# Tuning a minibinder against an IS110-like transposase domain

The target is a transposase IS110-like N-terminal domain-containing protein from Bacillales.

Target sequence: MKLFVGIDVSSKDLNVCIMNHEGDTLQSFTATNSPDGAGFIRDRVLHFSDQYGVKEIQIGMESTSVYSSSGHVFS

Starting minibinder: MKYRIERERSTSRRIGSTLYLDEQLKREGDDGSGLFAHFHAAKKPDEPDRYSLFIFIWKNGQLVRAVYILTDAKTLEELEKIVIAELEKQ

Predicted starting complex, target first:
Amino acid sequence: MKLFVGIDVSSKDLNVCIMNHEGDTLQSFTATNSPDGAGFIRDRVLHFSDQYGVKEIQIGMESTSVYSSSGHVFS
Amino acid sequence: MKYRIERERSTSRRIGSTLYLDEQLKREGDDGSGLFAHFHAAKKPDEPDRYSLFIFIWKNGQLVRAVYILTDAKTLEELEKIVIAELEKQ
Repeated sequence: MKLFVGIDVSSKDLNVCIMNHEGDTLQSFTATNSPDGAGFIRDRVLHFSDQYGVKEIQIGMESTSVYSSSGHVFS
Repeated sequence: MKYRIERERSTSRRIGSTLYLDEQLKREGDDGSGLFAHFHAAKKPDEPDRYSLFIFIWKNGQLVRAVYILTDAKTLEELEKIVIAELEKQ
């Protein structure tokens, strides 16, 4: 199983979707656009990673045009 | 450019057999960019030889980058080098 994390960045909020490899949504939520919000995203992603024994996590973003060799970053 | 650690919630804790570190790196000297990284490193029970490293990068209060890396780094200094490398891509 692989986790995909989509982050849609707005001025005030991070709209987050955590999905499995098959595209099923495991959780969808809003976090503040701040380090506290990032910590919440990490906690939820780690929760599902531990729960399902997942080793592969890919994060994609809608607000930046940056590729990462360690993951996916979209803009 | 140089970076300094500012610990907002720096704590070592165990969740099961997971060691948790929560650190923030900010650029030394104010150049007006507001560039910093907030990163989290933990060891998972089923990945005992590697850290799960989350890196979130902020510029002027806006999240501009988020990445996840499994790394076999052995020290905080090695983890920091990875985070700095991601910062330098900005």

All structures and outcomes are computed rather than measured, so every verdict on binding is a prediction.

## K44V + E47L + F54H

The binder's loop residue K44 hydrogen-bonds to target S49 and the V54 backbone, and its E47 forms a salt bridge with target K55. On strand 4, binder F54 rests against target R42, V45, L46 and I59. What happens when all three change?

Result: The mutant is predicted to bind far more weakly. The loop loses its polar links, and H54 retains only target V45. Histidine is probably too polar for this largely greasy patch, though the loop mutations may share the blame.

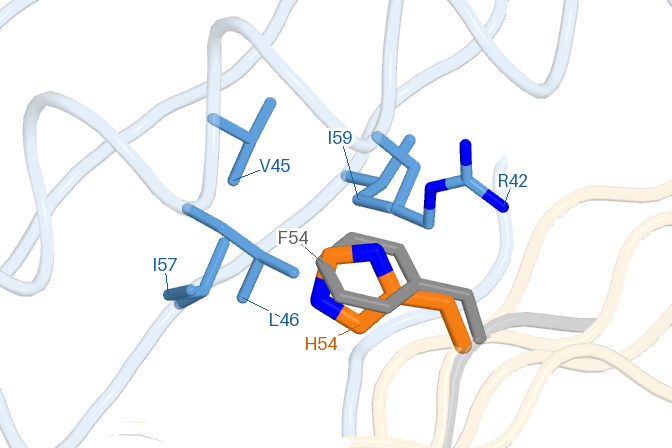
F54H beside target R42, V45, L46 and I59, with the old side chain gray, the new one orange and target residues blue. These views use one predicted model apiece and draw its polar contacts as dashes; some don't hold up in repeat predictions, and the text doesn't count them.

## Y20F + H38M + V67I

Binder Y20 lies against target R42, binder H38 against target P35, and binder V67 grazes target I59. Does greasier chemistry make a difference here?

Result: The modelled interface is essentially unchanged. F20 moves to target L46, while M38 and I67 keep their predecessors' partners, so little new surface seems to be buried.

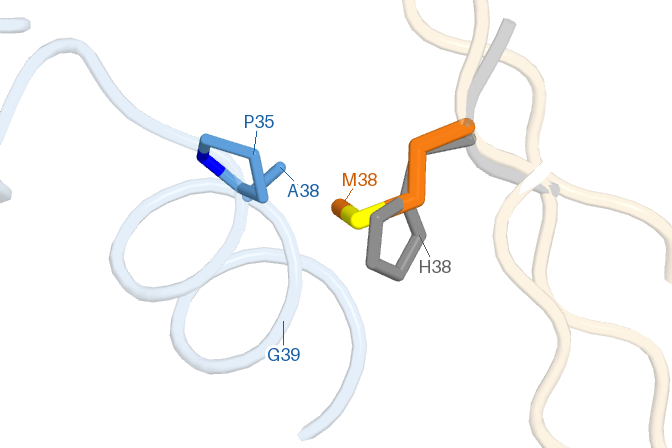
H38M near target P35, A38 and G39.

## F54K + W58F + L63S

Besides F54, this mutant alters binder W58, which covers target S34, P35 and A38. It also alters L63 on strand 5, which contacts target L14 and M61 and makes a backbone hydrogen bond to target N33. How does it fare?

Result: The modelled interface deteriorates sharply, with no reliable placement of the binder. Putting lysine and serine against hydrophobic patches is the likeliest cause.

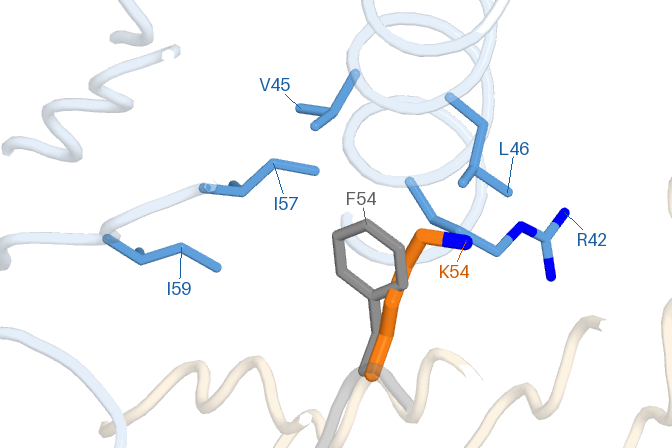
F54K overlaid on the earlier pose, near target R42, V45, L46 and I59.

## Y20Q + Q62N + R65N

Binder Y20 leans on target R42. Binder Q62 hydrogen-bonds to target N33 and the S11 backbone, and binder R65 brushes target M61 and Y67. Can shorter amides stand in?

Result: The set is predicted to be harmless. Q20 has no lasting partner, and N62 and N65 only skim the target, suggesting that the original contacts contribute little.

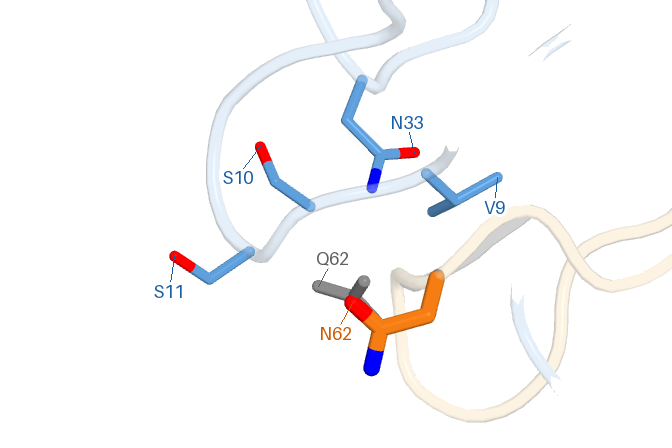
Q62N near target S11 and N33.

## R13K + Q62E + L70N

Binder R13 sits near the similarly charged target R42, Q62 makes its hydrogen bonds, and L70 just reaches target K55. What does rearranging the charges do?

Result: Predicted binding stays about level. K13 pairs with target D43, E62 loses steady contact, and N70 remains marginal. Gain and loss may cancel, or both may be small.

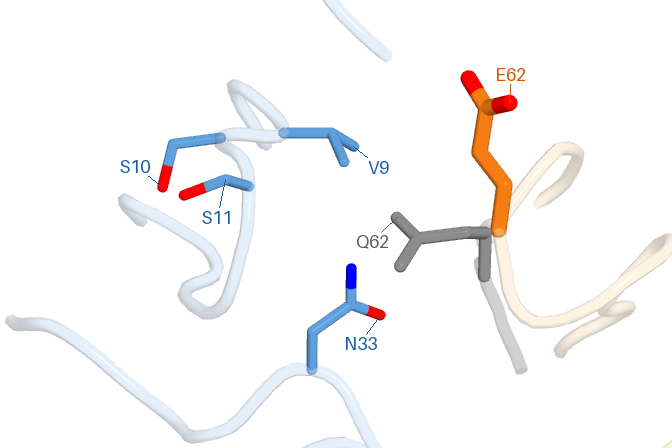
Q62E near target S11 and N33.

## K44F + W58F + R65S

Binder K44 hydrogen-bonds to target S49 and V54, W58 spans target S34, P35 and A38, and R65 is peripheral. How do two phenylalanines and a serine compare?

Result: This mutant is predicted to bind more tightly and becomes the running best, carrying all three mutations forward. F44 lies against target L46 and K55, F58 keeps target S34 and P35, and S65 stays peripheral. Binder Y68 gains a hydrogen bond to the target's K55 backbone, and Q62 settles against target S11. Burying a ring may outweigh the exposed hydrogen bonds lost at 44, but no mutation is tested alone.

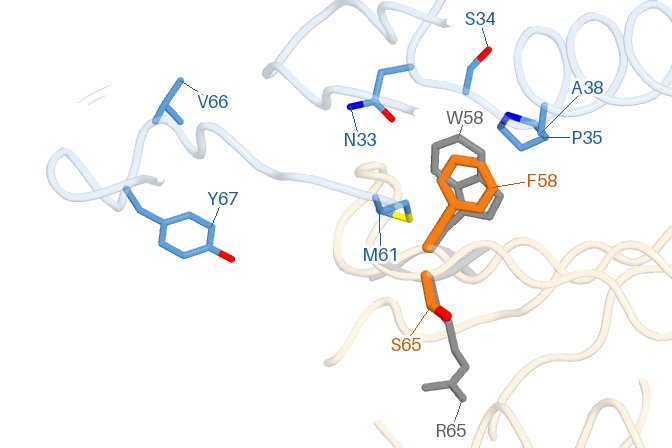
W58F and R65S near target S34, P35, A38, M61 and Y67.

## Y20R + F58Y + Q62S

In the running best, binder Y20 touches target R42 and L46, F58 touches target S34 and P35, and Q62 engages target S11 and N33. Do more polar side chains suit these places?

Result: The combination is predicted to be harmful. R20 pairs with target D43 but approaches target R42. Y58 adds a hydrogen bond to the target's S34 backbone, and S62 keeps only target N33. Since 20 and 62 tolerate other mutations, repulsion from R42 or the cost of burying a hydroxyl at 58 may be responsible.

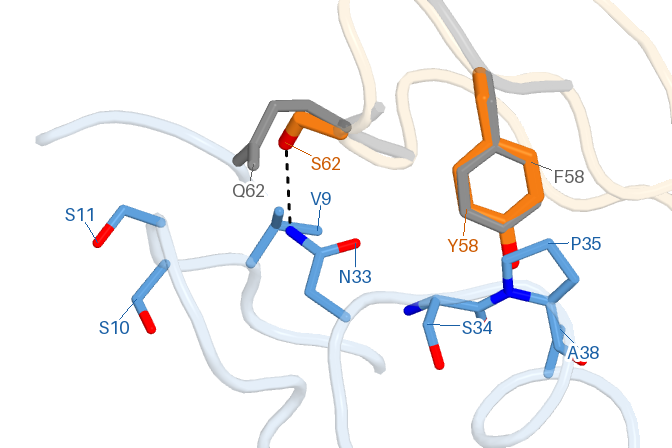
F58Y and Q62S near target S11, N33, S34 and P35.

## D22S + L63E + S65Q

Binder D22 forms a salt bridge with target R42, L63 sits against target L14 and M61, and S65 grazes target M61. What follows from moving the acid from 22 to 63?

Result: Much weaker binding is predicted, and the pose becomes uncertain. Glutamate at 63 would bury a charge among hydrophobic residues, and the lost salt bridge may add to the cost.

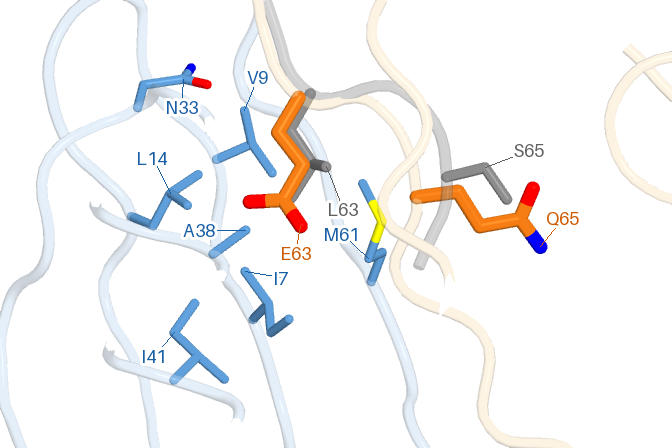
L63E and S65Q overlaid on the earlier pose, near target V9, L14 and M61.

## D46E + L63R + S65R

Binder D46 pairs with target K55, while L63 and S65 both neighbor target M61. Does the opposite charge at 63 behave differently?

Result: The modelled interface deteriorates badly, again without a trustworthy pose. D46E is conservative and R65 restores the starting residue, so suspicion falls on a charge entering the greasy site at 63.

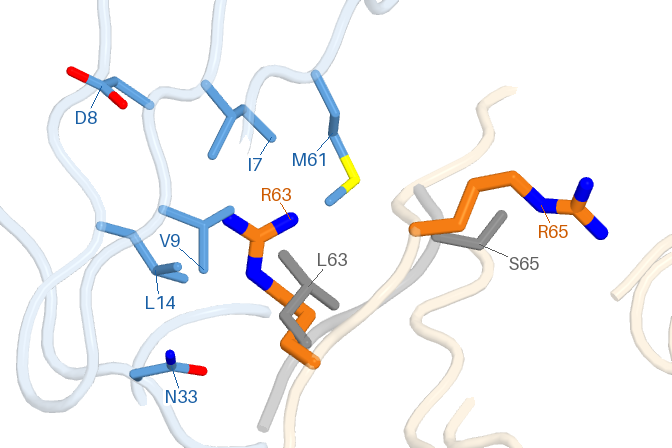
L63R and S65R overlaid on the earlier pose, near target V9, L14 and M61.

## R13K + E47K + F58I

Binder R13 is near target R42, E47 rests on target K55, and F58 covers target S34 and P35. How do two lysines and a branched side chain perform?

Result: These mutations are predicted to be very harmful. K13 finds no stable partner, K47 lies against target K55, and I58 keeps only target P35. Binder Q62 also loses its hydrogen bond to target N33. Adjacent positive charges and the loss of a flat ring against proline are both plausible causes.

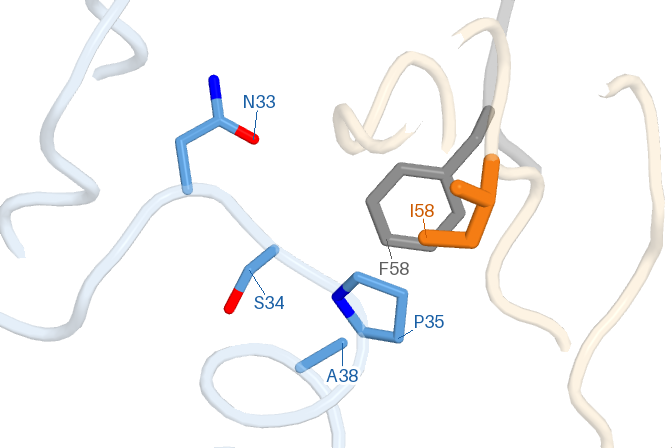
F58I near target S34 and P35.

## F54Q + L63M + Y68L

Binder F54 and L63 occupy their hydrophobic patches. Binder Y68 lies on target I57 and I59 and hydrogen-bonds to the target's K55 backbone. Are these three interchangeable with other uncharged residues?

Result: The mutant is predicted to bind more weakly. M63 preserves leucine's contacts and adds target A38, but Q54 keeps only target R42, and L68 loses the hydrogen bond. The cost probably comes from replacing the rings.

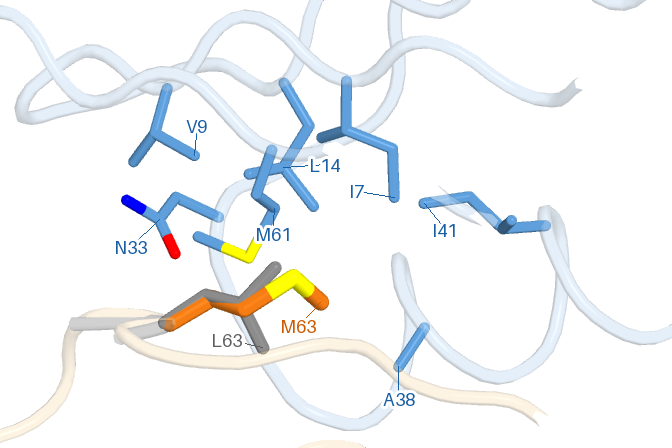
L63M near target L14, N33, A38 and M61.

## Y20V + D22E + L63P

Binder Y20 and D22 both meet target R42, and L63 bonds to target N33 through its backbone. What do valine, a longer acid and proline bring?

Result: Predicted binding falls steeply. V20 still touches target R42, and E22 keeps the salt bridge but nears the negative target D43. P63 contacts target V9, N33 and M61, losing target L14 and the backbone bond. Proline has no amide hydrogen and fits strands poorly, making it the leading suspect.

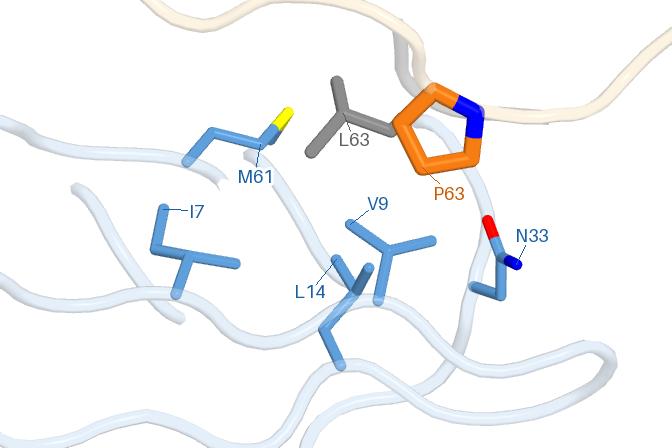
L63P near target V9, L14, N33 and M61.

## D22W + E47Y + L63Y

Binder D22 pairs with target R42, E47 touches target K55, and L63 nestles against target L14 and M61. Is there a place for large aromatics here?

Result: The modelled interface deteriorates severely, leaving no dependable pose. Tyrosine may be too bulky at 63, although the missing salt bridge at 22 could also matter.

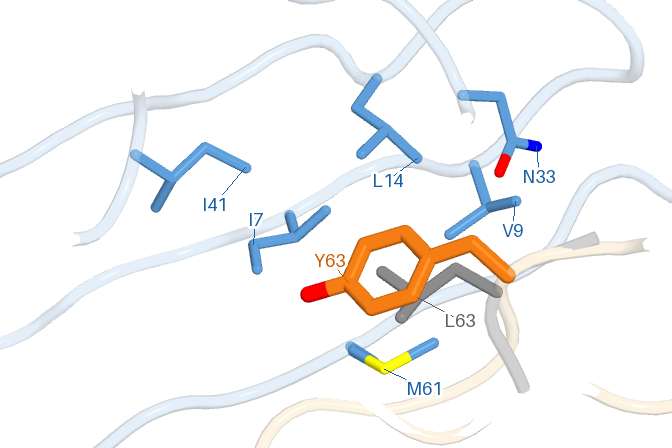
L63Y overlaid on the earlier pose, near target V9, L14 and M61.

## D46F + F56M + F58Y

Binder D46 forms a salt bridge with target K55, F56 touches target A38, and F58 lies over target S34 and P35. What happens when the rings are redistributed?

Result: Binding is predicted to be far weaker. The binder shifts: F46 leans on target K55, M56 reaches target A38, I41 and R42, and Y58 sits on target P35 and A38. Binder H40 loses its hydrogen bond to target R42. The new contacts apparently fail to compensate for the displacement.

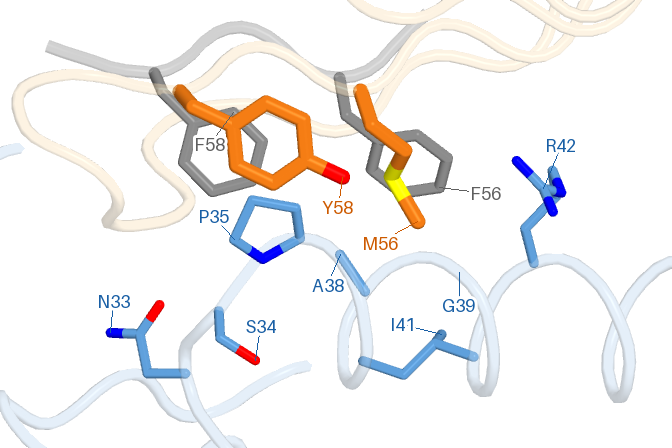
F58Y and F56M near target P35, A38, I41 and R42.

## R13D + E47R + F58W

Binder R13 neighbors target R42, E47 touches target K55, and F58 covers target S34 and P35. What do two charge reversals and the original tryptophan achieve?

Result: The trio is predicted to be harmful. W58 regains target A38 and hydrogen-bonds to target N33, but D13 and R47 find no steady partners, and binder D22 loses its salt bridge to target R42. Disturbed charge pairing may outweigh the larger ring's contacts.

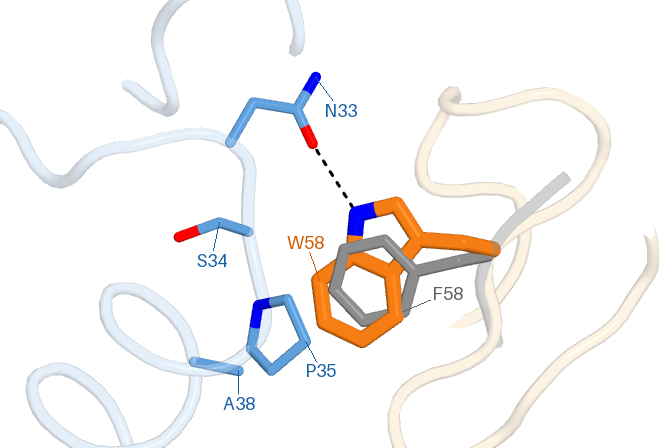
F58W near target N33, S34, P35 and A38.

## R13K + F54Q + F58H

Binder R13 is close to target R42, while F54 and F58 lie along the target helix running from P35 to L46. Can polar residues take over from both rings?

Result: The mutant is predicted to bind much more weakly. It docks differently, with K13 at target E62, Q54 at target N33 and H58 at target I59. The two phenylalanines probably help fix the original orientation.

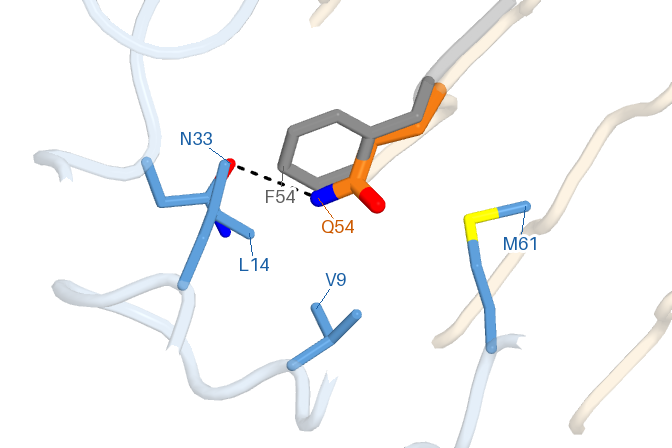
F54Q with the old binder overlaid on the new pose, near target V9, L14, N33 and M61.

## R13L + D46L + A66S

Binder R13 is near target R42, D46 pairs with target K55, and A66 touches target M61. How does trading two charges for leucines and adding a hydroxyl work out?

Result: The modelled interface deteriorates. L13 barely reaches the target, L46 of the binder has no steady contact, and S66 meets target I59 and M61. Binder E47 takes over the salt bridge to target K55, so a hydroxyl in greasy surroundings may be part of the cost.

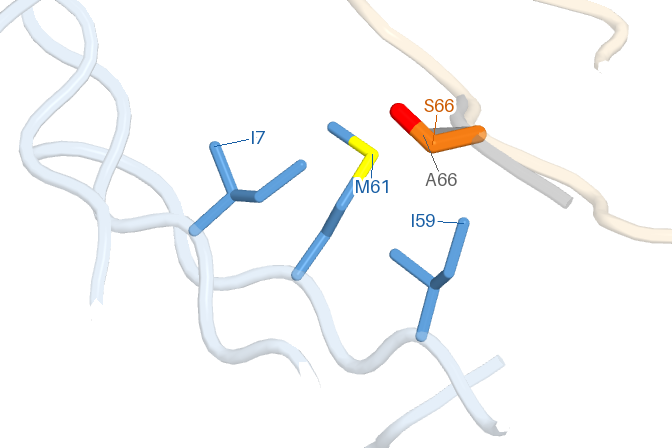
A66S near target I7, I59 and M61.

## R13Q + E47K + A66M

Binder R13 and E47 sit by target R42 and K55, respectively, and little A66 faces target M61. What does a longer side chain do at 66?

Result: Weaker binding is predicted. Q13 and K47 lack stable partners. M66 reaches target I41 and I59, while binder F54 and Y68 both lose target I59. Methionine may crowd its neighbors, though the charge reversal could contribute.

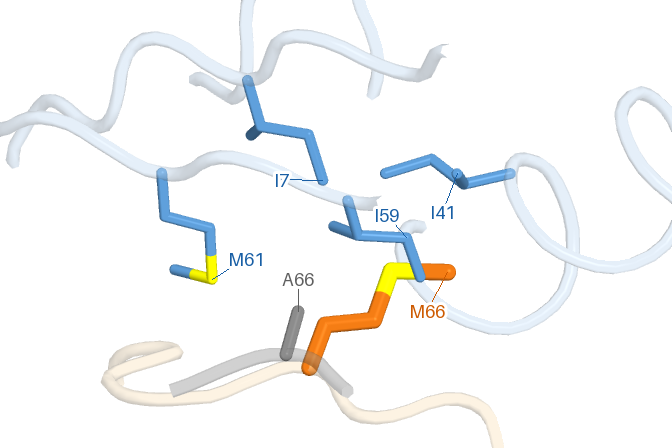
A66M near target I41, I59 and M61.

## S17K + G29I + H40W

The binder's loop residues S17 and G29 make no lasting target contact. On strand 3, its H40 rests against target R42 and hydrogen-bonds to it. How does this set compare with the running best?

Result: It is predicted to be helpful, and all three mutations are kept. W40 gives up the hydrogen bond but spreads over target A38, G39 and R42, while binder Y20 leaves R42. K17 and I29 still lack steady contacts. The broad ring probably suits the flat surface left by alanine and glycine, although indirect loop effects remain possible.

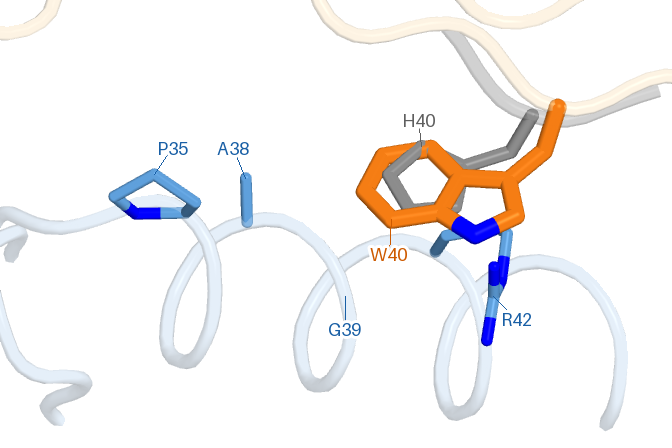
H40W near target A38, G39 and R42.

## What the predictions favor

The overall best design carries S17K + G29I + H40W + K44F + W58F + R65S. It is predicted to bind far more tightly than the start, with a confidently modelled interface.

Final sequence: MKYRIERERSTSRRIGKTLYLDEQLKREIDDGSGLFAHFWAAKFPDEPDRYSLFIFIFKNGQLVSAVYILTDAKTLEELEKIVIAELEKQ

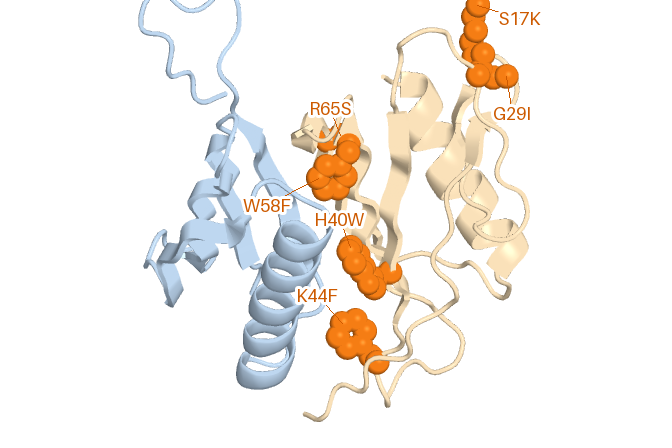
The final complex, with the target pale blue, the binder pale orange and mutated side chains as orange spheres.

Because mutations come in groups, these preferences are inferences. Along the target helix, the predictions favor aromatic binder residues: W40 over A38, G39 and R42, F54 against R42, V45, L46 and I59, F56 at A38, and F58 over S34 and P35.

On binder strand 5, they favor a medium hydrophobic side chain at 63, facing target L14 and M61, with its backbone bond to target N33 intact. Small A66 suits target I59 and M61, and Y68 covers target I57 and I59. Around target K55, the preferred binder loop combines F44 with acidic D46 and E47. Binder positions 20, 62 and 65 appear more forgiving.

The changes to avoid are polar residues at binder 54, charge, serine, proline or a bulky ring at 63, a hydroxyl or long side chain at 66, and positive charges beside target R42 or K55.